# Minibinder edits against a Planctomycetota thiol:disulfide interchange protein

The chemical problem at this site was how to hold a surface made largely of loops, where aromatic rings and a cysteine sit among charged side chains and exposed backbone. A binder has to cover the nonpolar parts without stranding the polar groups beside them. The target was a thiol:disulfide interchange protein from Planctomycetota, possibly a single domain of it, and the binder was a 63-residue minibinder.

Target sequence: MSETKTKTKSDGIHPVNQSAYCFTFRNRIRMRLLASLTFCLLFFSTASAEIRWNNSIESTIESARASRKPILVFVTTDWCHFCKKMKQETWSAPNVSVPISQHFETLILDGDRNKEVVNKMGLKSFPVTLLYTPDGHFVDQQNGYMSTAKVMTWLNSKLR

Starting binder: QILLAILAALKAGEPTDEQLEYLKKNGLISSEEYEELKEMAKNGGYPPSMKEIIKRIMKKLNQ

The predicted pose of the binder on its target:
Amino acid sequence: MSETKTKTKSDGIHPVNQSAYCFTFRNRIRMRLLASLTFCLLFFSTASAEIRWNNSIESTIESARASRKPILVFVTTDWCHFCKKMKQETWSAPNVSVPISQHFETLILDGDRNKEVVNKMGLKSFPVTLLYTPDGHFVDQQNGYMSTAKVMTWLNSKLR
Amino acid sequence: QILLAILAALKAGEPTDEQLEYLKKNGLISSEEYEELKEMAKNGGYPPSMKEIIKRIMKKLNQ
Repeated sequence: MSETKTKTKSDGIHPVNQSAYCFTFRNRIRMRLLASLTFCLLFFSTASAEIRWNNSIESTIESARASRKPILVFVTTDWCHFCKKMKQETWSAPNVSVPISQHFETLILDGDRNKEVVNKMGLKSFPVTLLYTPDGHFVDQQNGYMSTAKVMTWLNSKLR
Repeated sequence: QILLAILAALKAGEPTDEQLEYLKKNGLISSEEYEELKEMAKNGGYPPSMKEIIKRIMKKLNQ
């Protein structure tokens, strides 16, 4: 009553009570802190994305046509140490996997199960990474192992 | 055995010239395959013939 009386004295548009004003001010600080923490938590929850490798050429082409994303193709074999290293290190690193998962349709091809396609591509070495337009036109390829830095440099050079 | 060590080196992409000469001398790789295998570490990749080369070595090991 007493603190509200002061505001009633001035009677105006101003808040019906000073305790409500002080309460609102303190709640605004706490709400800003809580909102900031909530925003950070939401931001962290979206920071990680794993590459979802499609293994169907037809499905990847259909997805790329719909999404208008370029196609990144990774050609492997089961016995390939360099291919295993790229899967475990290069494609799994967040500074690679996040932008690739967001901006590319991604296709993995086992060269032993796709011999006709591999032969038509003229591939002689594994691993190989290829880039295609959303319409399926060849852009470029990189032969052999690529580090995270090399992949990002290569893709940035081709997407400008 | 020497072939087991060579097989491990091939899979690691780092065969020595002596190991490759041994494979060639024993008829396990051709001269073309020899040159392709020499370039593995530089290129960070395997030739398409590597699976067949491993198969030949494994057959020799089972003799």

Every structure and every change in binding described here came from computation, with nothing measured.

At the start, a binder loop crossed the site. Its G44 made a backbone hydrogen bond with target Y145, and its Y46 lay against target W79, C80 and F82. From binder helix 4, P48 met target K124, M50 met target W79, and K51 formed a salt bridge with target D112. A script chose the edits, and each mutant was compared with the parent sequence, meaning the best design up to that point.

## Helices 1 and 4 around target W79

With I54→K in helix 4, predicted binding went up. The isoleucine had made no steady contact with the target, whereas the lysine lay against target W79. Lysine has a long run of methylenes that can rest on an indole ring while its charged tip stays solvated, so the extra reach may explain the gain. K54 was carried forward.

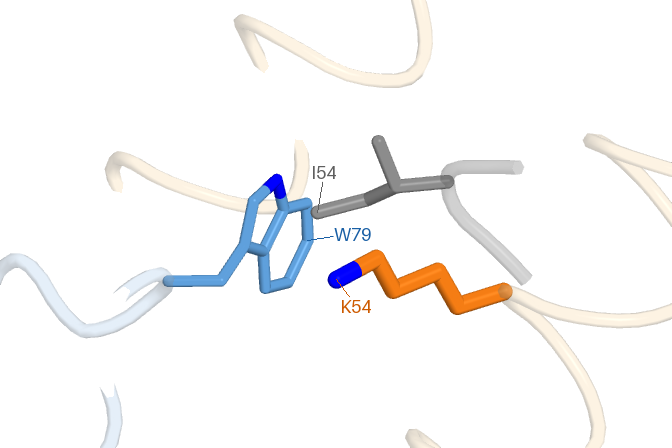
I54→K beside target W79, with the old side chain in gray, the new one in orange and target residues in blue. Dashes in these pictures mark polar contacts in a single prediction; the description keeps to bonds found in a majority of the models.

The mutant combining K11→E in helix 1 and N43→Q in helix 3 was predicted to engage the target far less strongly than the parent sequence did. K11 had rested on target W79, and N43 had only grazed target G144 and Y145. The mutant could not be placed reliably on the target, so its contacts were unknown and the loss could not be assigned to either edit. Both were dropped.

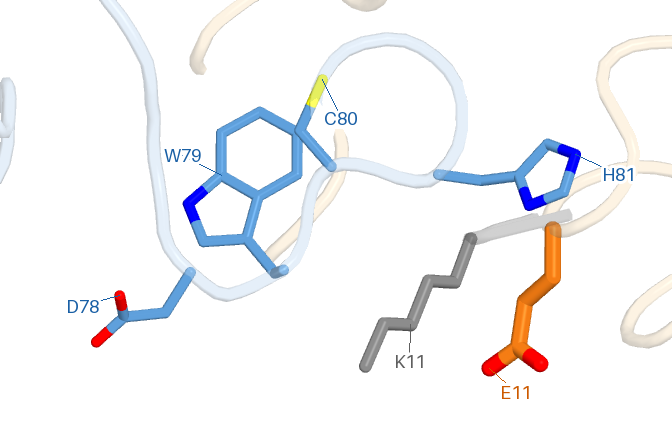
K11→E, shown with target D78, W79, C80 and H81.

## The binder loop and target K124 to F126

Together, Y46→M in the loop and P48→M in helix 4 were a large gain for predicted binding. Y46 had touched target W79, C80 and F82 and hydrogen-bonded to the backbone of target H81. M46 sat against C80 alone and made a backbone hydrogen bond with target F126. P48, in only light contact with target K124 and S125 in the parent sequence, gave way to a methionine that packed against K124 and F126 and formed a backbone hydrogen bond with K124. Binder L7 also came onto W79.

Replacing proline frees a backbone NH, and methionine can bend to fit a nonpolar patch, either of which may have helped. This mutant alone could not divide the credit between the edits. Both entered the parent sequence.

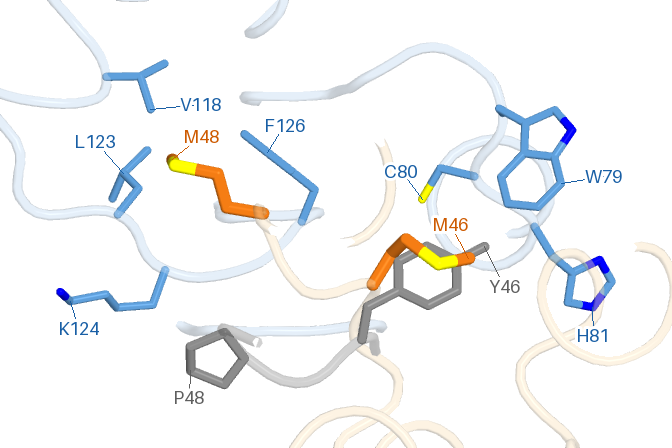
Y46→M and P48→M, shown with target W79, C80, H81, V118, L123, K124 and F126.

## The side chains flanking target W79

When L10→I in helix 1 was paired with K54→E, predicted binding went down. Both original residues had lain against target W79, and neither replacement held a steady contact. Binder L7 and K11 also left the ring, while M46 and K51 moved onto it. Shorter reach at either edited position could account for this, but the two effects were not separated. The parent sequence was kept.

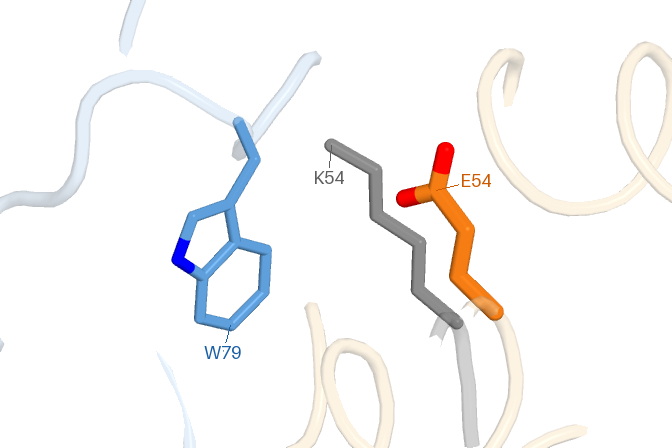
K54→E beside target W79.

The K11→H mutant was modelled as binding far less strongly than the parent sequence. K11 had packed against target W79 despite lying near the like charge of target K84, whereas histidine only brushed target H81. Binder L7 and K54 lost W79 too, and new contacts from binder M46 to target F82 and binder K51 to W79 did not compensate. The edit was rejected.

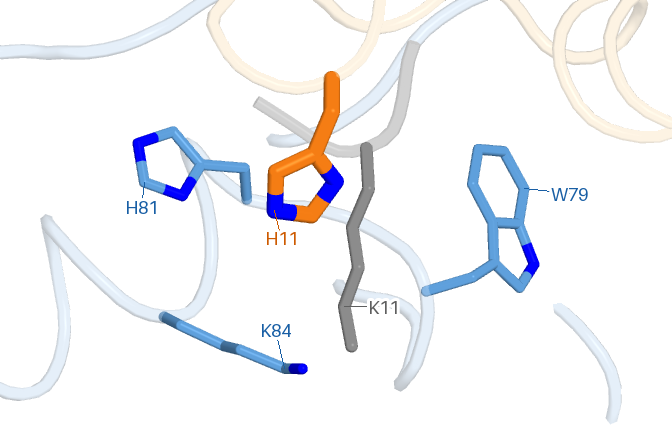
K11→H, shown with target W79, H81 and K84.

K54→N counted as a loss for predicted binding and was discarded. The short, polar asparagine made no lasting contact where lysine had reached target W79, and binder L7 came off the ring as well. This single edit supported the value of lysine at position 54.

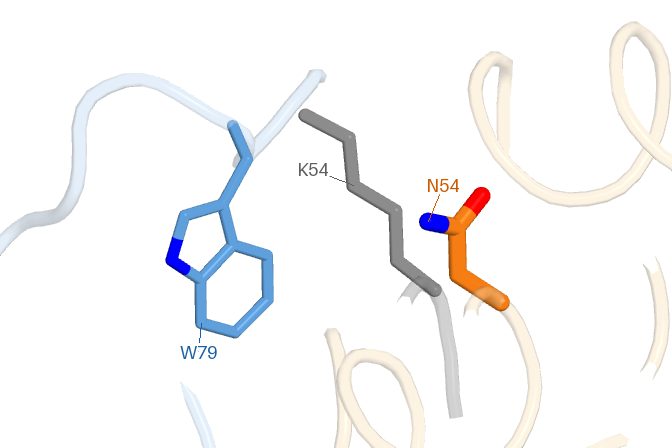
K54→N beside target W79.

With K11→D, computed binding fell. Aspartate removed the like-charge pairing with target K84, but it left target W79 and only skimmed target H81. Binder L7 and K54 lost W79, while M46 gained target F82. Covering the tryptophan appeared to matter more than relieving the repulsion, and K11 stayed.

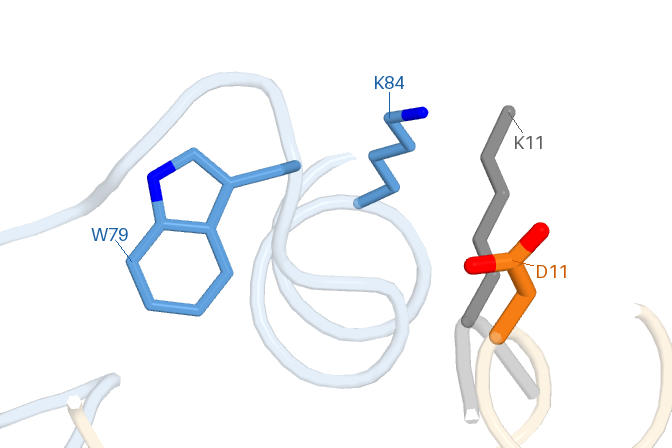
K11→D, shown with target W79 and K84.

The L7→F mutant, altered in helix 1, was expected to hold the target less strongly than the parent sequence did. Leucine had touched target W79, but phenylalanine found no steady partner, and binder K11 and K54 slipped off the ring. Binder M46 picked up target H81 and F82, and binder K51 picked up W79. The larger, rigid side chain may have fitted poorly among its neighbours, and it was not kept.

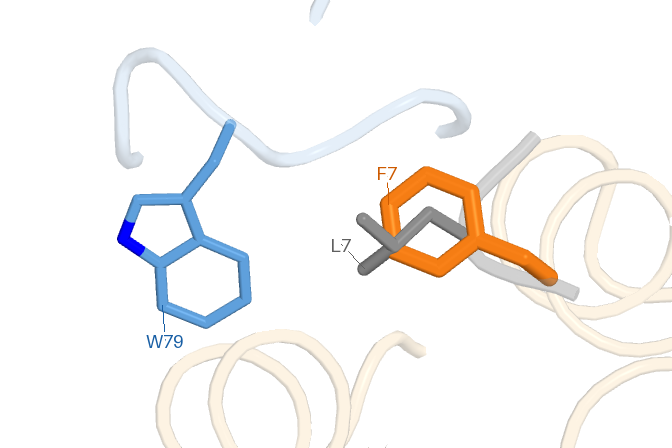
L7→F beside target W79.

## The binder loop at target C80

The reversion M46→Y was a predicted loss for binding. Tyrosine kept the contact with target C80 and the backbone hydrogen bond with target F126. It also regained target W79 and F82 and the hydrogen bond to the backbone of target H81. These richer contacts did not explain the result, but the comparison showed that methionine was favored here when M48 was present. M46 was retained.

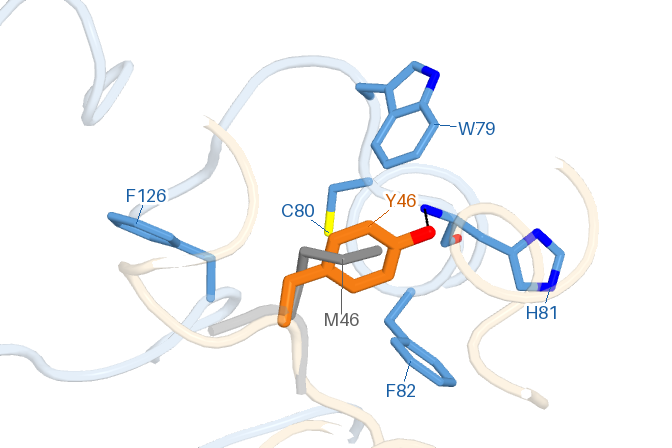
M46→Y, shown with target W79, C80, H81, F82 and F126.

## Helices 1 and 3

When L10→Y was combined with M40→I in helix 3, predicted binding dropped sharply. Tyrosine lost the contact that leucine had made with target W79, and binder L7, K11 and K54 lost theirs too. M40 had lightly touched target F82, whereas I40 pressed against target S125. New contacts formed from binder E14 to F82, from binder M46 to W79, and between the backbones of binder N43 and target Y145. Either edit could have driven this rearrangement, and neither was kept.

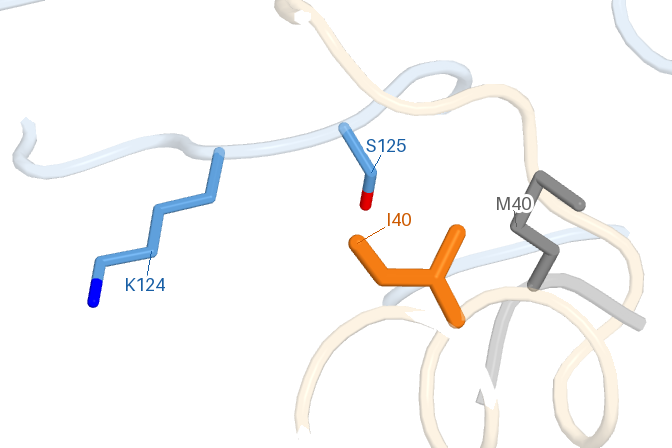
M40→I, with the old binder laid onto the new pose, shown with target K124 and S125.

The K11→M mutant engaged the target far less strongly than the parent sequence in the prediction. Methionine is long and flexible like lysine, yet it made only glancing contact with target W79 and H81. Binder L7 and K54 again left W79, while K51 moved onto it and M46 reached target F82. Length alone seemed insufficient, and lysine's positive charge, which can interact favorably with an aromatic ring, may have contributed. K11 remained.

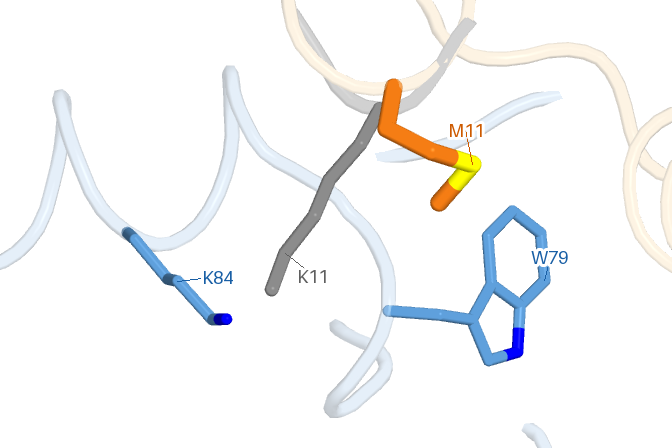
K11→M, shown with target W79 and K84.

M40→R amounted to a large loss in predicted binding and was set aside. Methionine had only grazed target F82, but with arginine no dependable pose emerged. There were therefore no new contacts from which to read a cause.

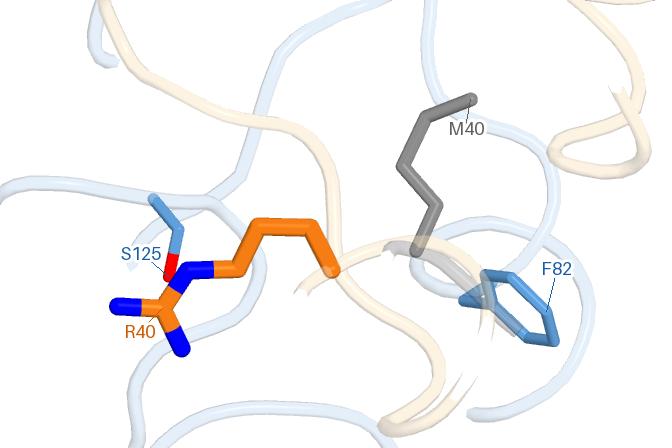
M40→R, shown with target F82 and S125.

With K11→D and K54→L together, modelled binding fell steeply. Both lysines had rested on target W79. D11 just brushed that ring and target H81, L54 held no steady contact, binder L7 lost W79, and the binder shifted on the target. The drop was larger than for K11→D alone, suggesting that leucine could not stand in for lysine at 54 in this background. Both edits were rejected.

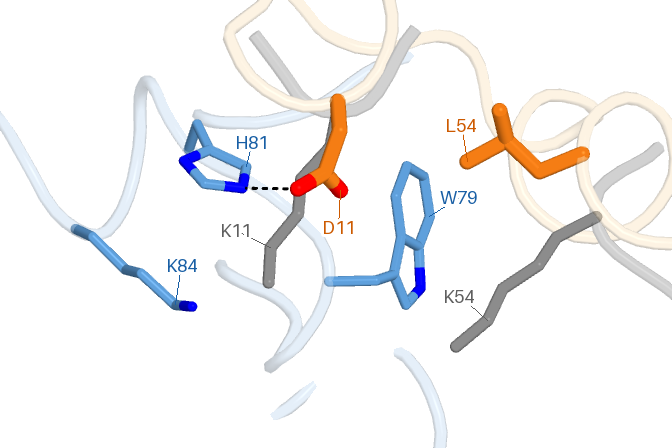
K11→D and K54→L, shown with target W79, H81 and K84.

## The loop and helix 3 near target F82 and Y145

The G44→E mutant, altered in the loop, was predicted to engage the target more strongly than the parent sequence did. Glycine had offered only a backbone hydrogen bond with target Y145. Glutamate kept that bond and added packing against target F82 and Y145. No salt bridge appeared, so the gain plausibly came from its methylenes lying against the rings. E44 joined the parent sequence.

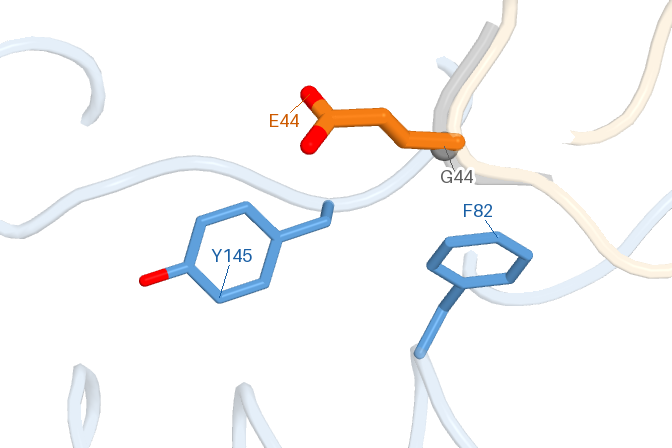
G44→E, shown with target F82 and Y145.

M40→I on its own was a large predicted loss. Once more, light contact with target F82 was exchanged for packing against target S125. Binder L10 came off target W79 as M46 moved onto it. The β-branched side chain may have changed how the binder sat on the target, though the contacts left the size of the loss unexplained. M40 was kept.

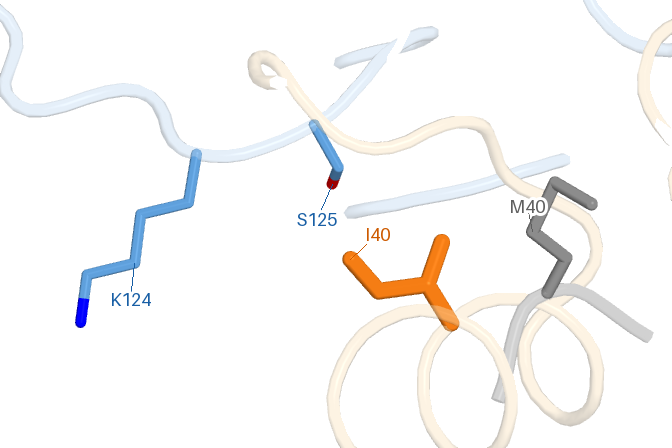
M40→I, shown with target K124 and S125.

With E44→P, predicted binding went down sharply. Proline preserved the contact with target F82 and the backbone hydrogen bond with target Y145, but no longer packed against Y145. Losing that packing, or constraining the loop with proline's ring, could have been responsible. E44 stayed.

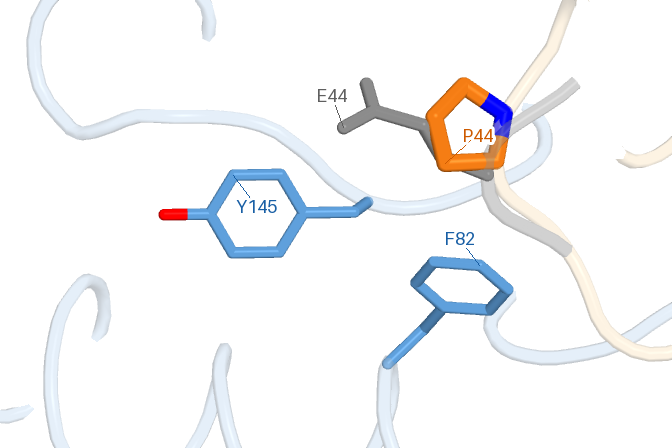
E44→P, shown with target F82 and Y145.

## The whole interface

The best design carried G44→E, Y46→M, P48→M and I54→K. It was predicted to bind far better than the starting binder, and its interface was modelled with confidence.

Final binder: QILLAILAALKAGEPTDEQLEYLKKNGLISSEEYEELKEMAKNEGMPMSMKEIKKRIMKKLNQ

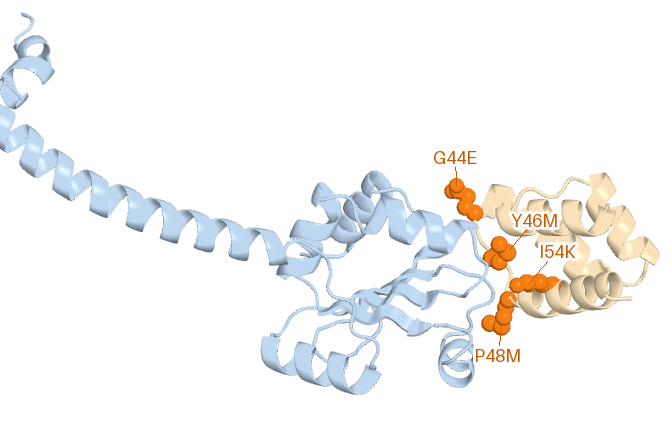
The whole final complex, with the target in pale blue, the binder in pale orange and the side chains that differ from the start as orange spheres.

## What the predictions favor at this site

The predictions favored surrounding target W79 with aliphatic carbon, supplied by binder L7, L10, K11, M50 and K54. Lysine was preferred at both 11 and 54, even with target K84 near position 11. These contacts appeared interdependent, since an edit at one position often displaced others from the ring.

Across the rest of the site, the favored arrangement joined backbone hydrogen bonds with flexible, unbranched side chains. Binder E44 bonded to target Y145 and packed against it and F82. Binder M46 bonded to target F126 and covered C80. Binder M48 bonded to target K124 and lay against V118, K124 and F126. Binder K51 kept its salt bridge with target D112, although neither K51 nor M50 was tested by an edit.

On these predictions, the binder substitutions to avoid were phenylalanine at 7, histidine, aspartate or methionine at 11, proline at 44, tyrosine at 46 and shorter side chains at 54. Position 10 was only ever changed alongside another edit, so its preference for leucine was less certain. Position 40 favored methionine over both isoleucine and arginine, despite how little it touched the target.